Target, an Hpt domain-containing protein from Aquirhabdus: MSISNNAQINELQSLLGKDGFQGFLSSYLNDSQSYMKTIQSAYEQNDNALGLTAVHSLKGEIANIGATELGTLCQKLEIEFKAGQLKNSDVIIQAIQDELQKVNSSLRELL

Starting nanobody: QVQLQESGGGLVQAGGSLRLSCAASGNTFSNKPVGWYRQAPGKEREFVAAILRGDITYYADSVKGRFTISRDNAKNTVYLQMNSLKPEDTAVYYCASGGQKYWGQGTQVTVSS

Here is the predicted structure of the unmutated complex.
Amino acid sequence: MSISNNAQINELQSLLGKDGFQGFLSSYLNDSQSYMKTIQSAYEQNDNALGLTAVHSLKGEIANIGATELGTLCQKLEIEFKAGQLKNSDVIIQAIQDELQKVNSSLRELL
Amino acid sequence: QVQLQESGGGLVQAGGSLRLSCAASGNTFSNKPVGWYRQAPGKEREFVAAILRGDITYYADSVKGRFTISRDNAKNTVYLQMNSLKPEDTAVYYCASGGQKYWGQGTQVTVSS
Repeated sequence: MSISNNAQINELQSLLGKDGFQGFLSSYLNDSQSYMKTIQSAYEQNDNALGLTAVHSLKGEIANIGATELGTLCQKLEIEFKAGQLKNSDVIIQAIQDELQKVNSSLRELL
Repeated sequence: QVQLQESGGGLVQAGGSLRLSCAASGNTFSNKPVGWYRQAPGKEREFVAAILRGDITYYADSVKGRFTISRDNAKNTVYLQMNSLKPEDTAVYYCASGGQKYWGQGTQVTVSS
């Protein structure tokens, strides 16, 4: 099932209307890329507090679009930043980047 | 299955403030999108504000900077704080959830000059 046609997306379209939903999507697409860059920078600098804040923010955005797999990956990374034990963070970050690219490509079709 | 009840409306002078409440029963608002709408006499219902998952907020241009939407999960309630009220804010205010599937009865806000 396409991310662009799920219950969460449909609920937002109804709640915000066409113009409001497109405004939400434009902000989401911009913010998600910014958080992704911050996550990568935080990992490279060993800045767990910055990483935690960025991935928590990205996870919040993702909840509104129903991207369940992406949300699960963000949760896993959030746990590692919170604990300060970056055992699998590089693998998780790559998986987030790959899944985010898929999700965002599908969502751009709605603009 | 979900019932919404608005409260907090009333008569206020221009420049004043009101806080509207939208309380849910039968289900929870926790981390679910909720919207506020208003309808003035003789006009179509219009979007005012929404609070989304992760407490992300969205406002109509006409209310940005004056209205604030918030949520208290413990009380299963969403609030609309309305500051710097103007006569053109006079309307019946409604809350909705489920993408406008569930509506409250409305609460009247009247702003006098």

The site lay on target helices, where hydrophobic Leu12, Leu15, Leu16 and Phe24 were bordered by acidic Glu11, Asp19 and Glu61. The nanobody, numbered here sequentially, met it with all three CDR loops and with framework residues Tyr37 and Phe47. All structures and binding outcomes were computed, not measured.

The first mutant, P33T+G98D, brought a large predicted loss against the starting baseline. In CDR1, Pro33 had rested on target Glu11 and Leu12; threonine hydrogen-bonded to Glu11 and traded Leu12 for Leu15. In CDR3, Asp98 put a negative charge beside Glu11. Repulsion plausibly contributed, although the two effects could not be separated.

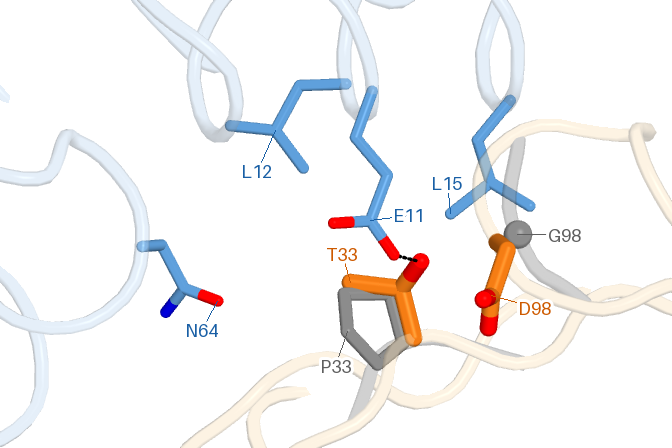
P33T+G98D near target Glu11, Leu12 and Leu15, with old side chains in gray, new ones in orange and target residues in blue. These views use one predicted model apiece and draw its polar contacts as dashes; only those that persist from model to model count as bonds in the text.

With P33T+G35N, computed binding fell sharply. Pro33 was again replaced, while CDR1 Gly35, which had grazed target Leu15, became polar. An amide may be poorly suited to that leucine surface, but no reliable complex emerged to show the cause.

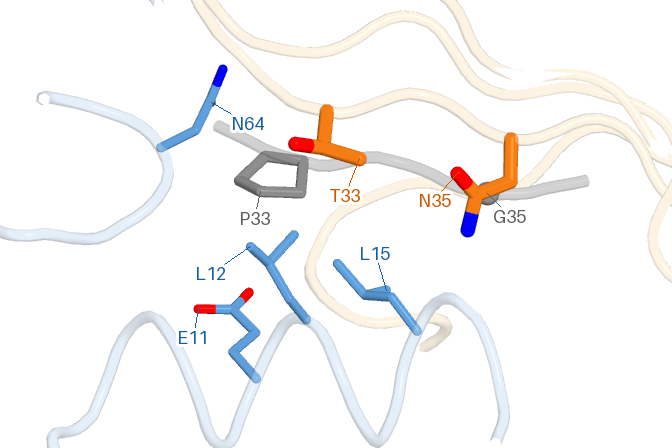
P33T+G35N with target Glu11, Leu12 and Leu15.

P33E+L52G also sent computed binding far down. The mutant could not be placed with confidence. Glycine removed the CDR2 side chain that had lain against target Leu12 and Phe24, and glutamate added an acid at a position facing Glu11; either could have been costly.

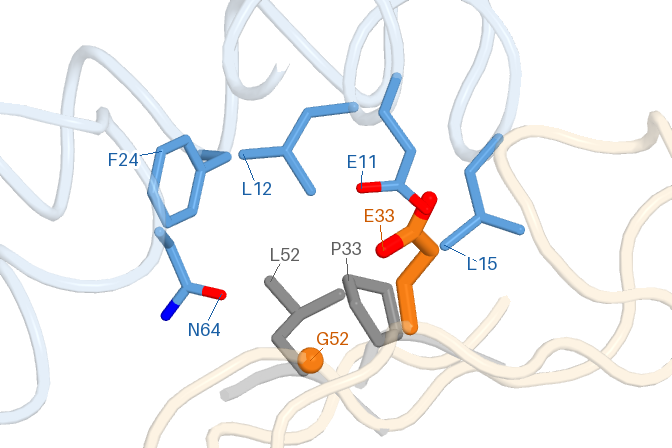
P33E+L52G superimposed on the baseline pose, with target Glu11, Leu12 and Phe24.

R53N+G99R produced a heavy predicted loss. In the baseline, CDR2 Arg53 had contacted target Ala63 and Asn64, with a backbone hydrogen bond to the latter, and the backbone of CDR3 Gly99 had bonded to target Ser14. The mutant's own contacts were too uncertain to interpret.

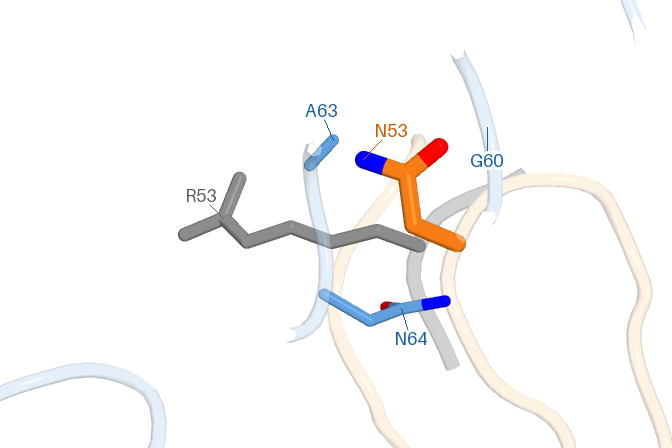
R53N beside target Gly60, Ala63 and Asn64.

G99D left computed binding about the same and was not kept. Aspartate gave up the backbone bond to target Ser14 and only brushed Glu11, while binder Pro33 slipped off target Leu12. Neither lost contact appeared essential.

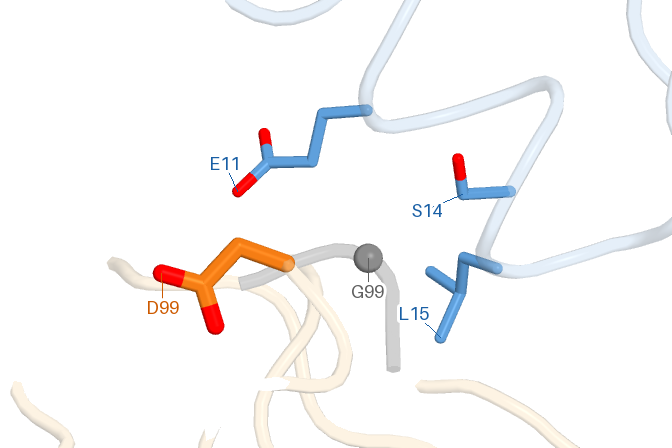
G99D with target Glu11, Ser14 and Leu15.

Q100I likewise made little predicted difference, so the baseline stood. In CDR3, Gln100 had hydrogen-bonded to the backbone of target Ser14; Ile100 bonded to that serine through its own backbone. Binder Gly99 lost its Ser14 bond and Tyr37 gained contact with target Leu15, perhaps an even exchange.

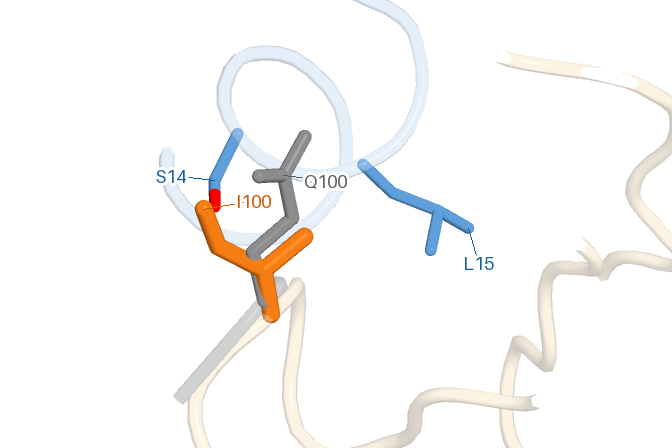
Q100I next to target Ser14 and Leu15.

For R53L+I56M, computed binding went down. Leu53 preserved the arginine's contacts with target Ala63 and Asn64, and Met56, also in CDR2, added target Phe24 to the isoleucine's contact with Glu61. These contacts did not explain the loss, though removing a positive charge near an acidic surface may have mattered.

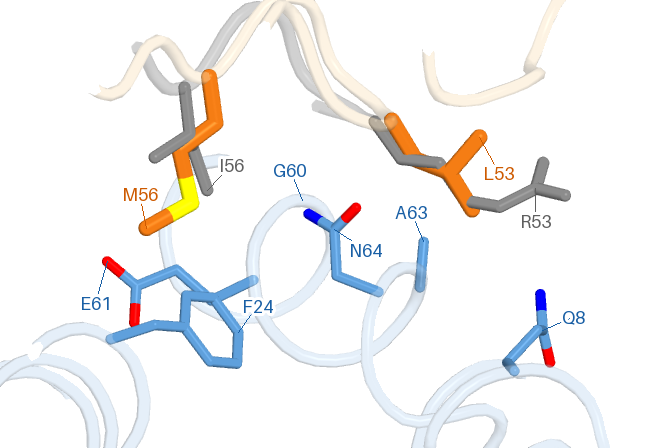
R53L+I56M with target Phe24, Glu61, Ala63 and Asn64.

I56M+Y58L gave a predicted gain and became the baseline. Met56 reached target Phe24 and Ser27 as well as Glu61. Nearby in CDR2, Tyr58 had lain on target Gly20, whereas leucine engaged Leu16 and Phe24. Fuller coverage of the hydrophobic patch probably outweighed the loss of the bond from binder Gly99 to Ser14, but neither mutation could be credited alone.

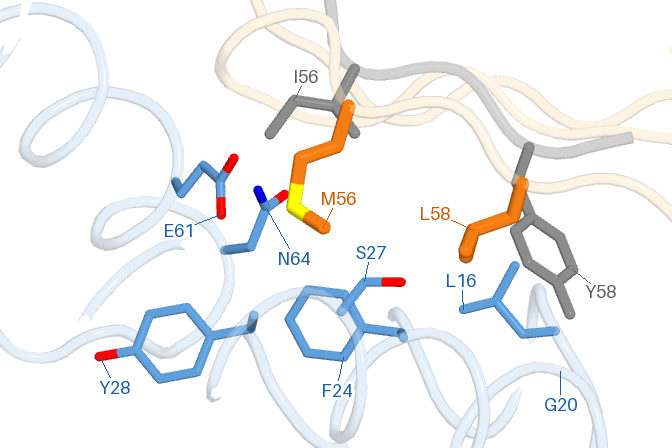
I56M+Y58L among target Leu16, Gly20, Phe24, Ser27 and Glu61.

G35F+G99R raised computed binding again, and both mutations were carried forward. Where glycine had scarcely reached target Leu15, the Phe35 ring lay against Leu15 and Leu16, apparently filling a nonpolar gap. Arg99 replaced glancing contacts with a hydrogen bond to target Ser14. The pair came out ahead even though binder Pro33 left target Glu11 and Leu12, and binder Arg53 lost a salt bridge to Glu11.

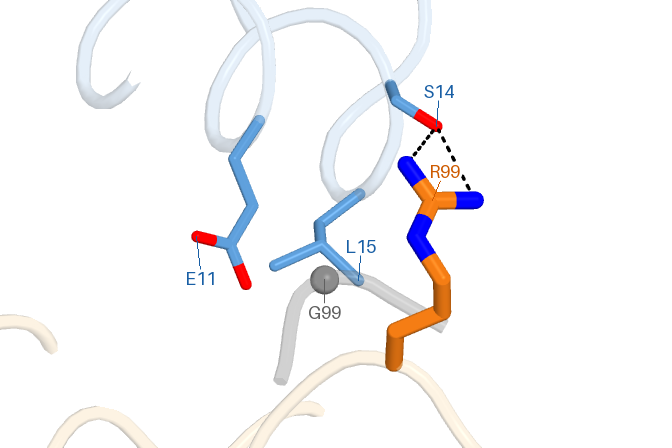
G99R with target Glu11, Ser14 and Leu15.

L58T yielded a further predicted gain and joined the baseline. Threonine retained the leucine's contacts with target Leu16 and Phe24, added Gly20, and hydrogen-bonded to the backbone of Gly20 and Phe24. Glycine leaves a helix backbone accessible, which probably suited a short side chain bearing a hydroxyl. Binder Phe47, Asp61 and Gln100 also gained contacts, with target Gly20, Asp19 and Leu15 respectively, suggesting a closer fit.

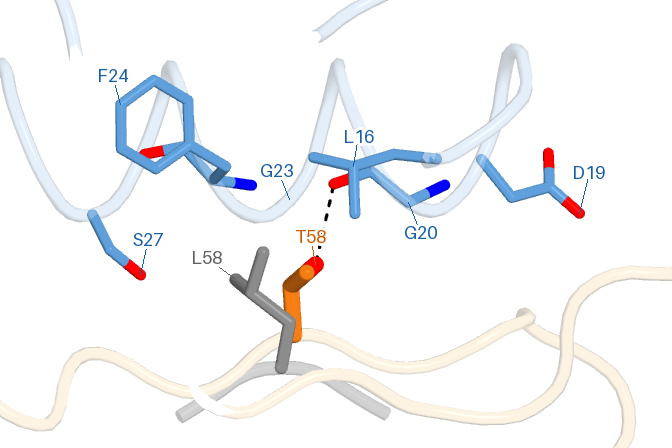
L58T against target Leu16, Gly20 and Phe24.

Computed binding held steady with F35Y, and Phe35 was retained. Both rings covered target Leu15 and Leu16, so the added hydroxyl seemed to be tolerated without contributing.

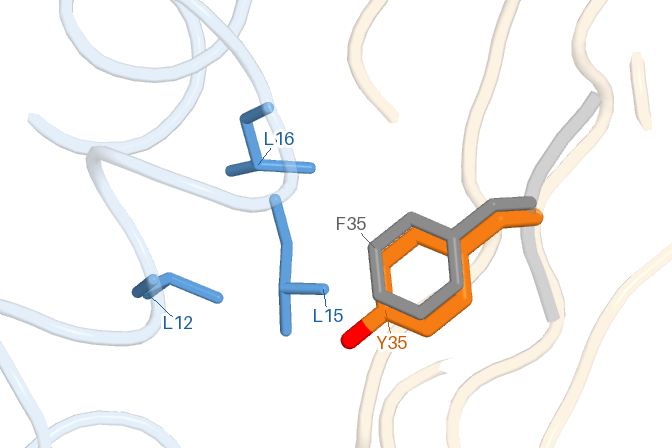
F35Y beside target Leu12, Leu15 and Leu16.

G54D+Y59V, both in CDR2, led to a predicted loss. Gly54 had only skimmed target Gly60; aspartate pressed against Gly60 and Glu61, bringing like charges together. Val59 kept the tyrosine's faint contact with target Gly20 but not that with Asp19. Repulsion was a likely cause, though a cost from the valine could not be excluded.

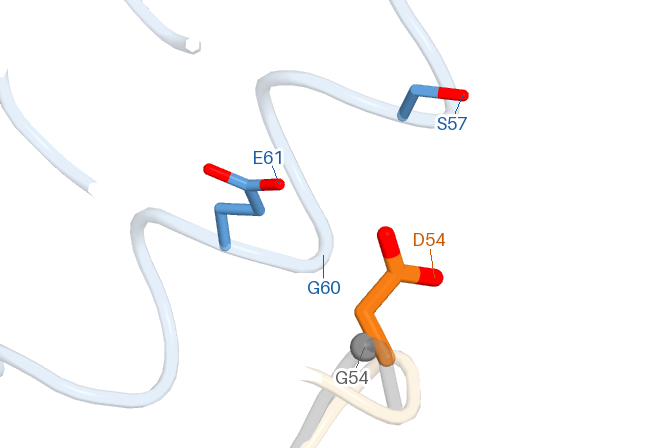
G54D near target Ser57, Gly60 and Glu61.

R99Q had no appreciable effect on computed binding and was not adopted. In this baseline Arg99 lay against target Glu11 and formed a salt bridge with it. Glutamine kept the contact and substituted a hydrogen bond, implying that a neutral polar partner could serve about as well.

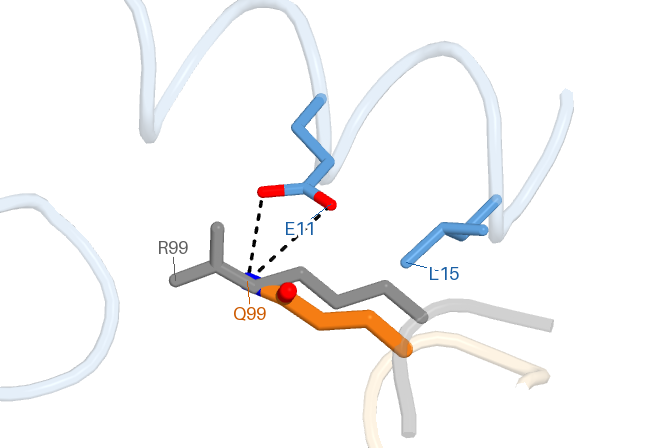
R99Q with target Glu11 and Leu15.

L52K caused a steep drop in computed binding. Leu52 had nestled among target Leu12, Leu16 and Phe24, and the lysine mutant had no dependable bound arrangement. The expense of burying a charge among hydrophobic side chains offered the simplest explanation.

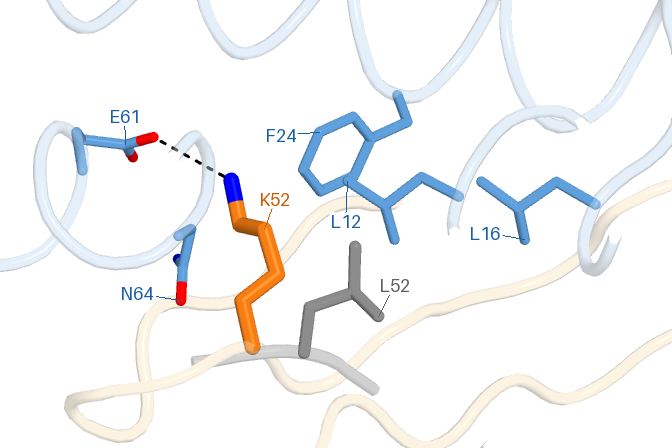
L52K among target Leu12, Leu16 and Phe24.

A large predicted loss followed G54T+T58W. The complex could not be modelled reliably. Tryptophan lacked the hydroxyl of Thr58 and may have been too bulky for its place against target Leu16, Gly20 and Phe24, but Thr54 might also have crowded target Gly60 or strained the loop.

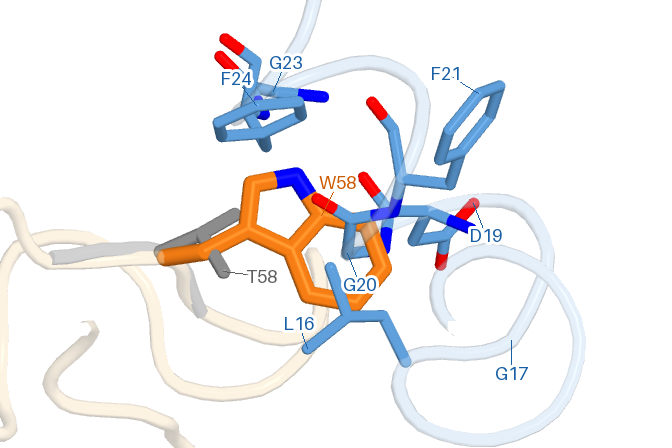
T58W superimposed on the baseline pose, with target Leu16, Gly20 and Phe24.

M56Q+R99G lowered computed binding greatly. Met56 had spanned target Phe24, Ser27, Tyr28 and Glu61, while the more polar glutamine held only Phe24 and Glu61. Gly99 forfeited the salt bridge to target Glu11 and hardly reached the surface. Both parts of the interface thinned, and their shares of the loss were unresolved.

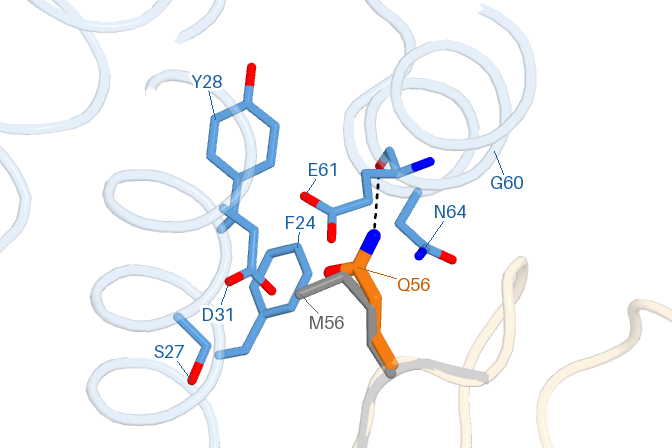
M56Q with target Phe24, Ser27, Tyr28 and Glu61.

The best design, G35F+I56M+Y58T+G99R, had a confidently modelled interface and a large predicted gain over the start: QVQLQESGGGLVQAGGSLRLSCAASGNTFSNKPVFWYRQAPGKEREFVAAILRGDMTTYADSVKGRFTISRDNAKNTVYLQMNSLKPEDTAVYYCASGRQKYWGQGTQVTVSS

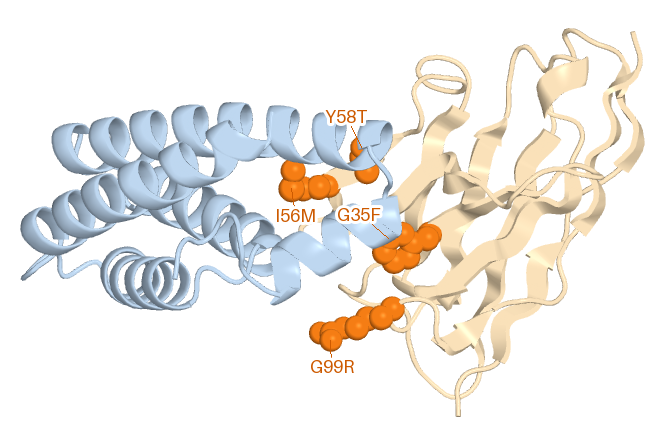
The whole complex, with the target in pale blue, the nanobody in pale orange and the side chains of G35F+I56M+Y58T+G99R as orange spheres.

The predictions favored a binder that covered target Leu12, Leu15, Leu16 and Phe24 with nonpolar side chains: an aromatic ring at binder position 35, leucine at 52 and methionine at 56. At 58 they favored threonine, small and able to bond to the helix backbone. The evidence was most direct for Leu52 and Thr58, where single mutations changed computed binding. Around this core, the preferred design kept Tyr37 bonded to the backbone of target Leu15, Phe47 against Leu16 and Gly20, and Arg53 against Ala63 and Asn64, while either arginine or glutamine at 99 suited target Glu11. The predictions disfavored lysine at 52 and, less certainly because these came in paired mutations, tryptophan at 58, glutamine at 56, and acids at 54 or 98 beside the target's glutamates.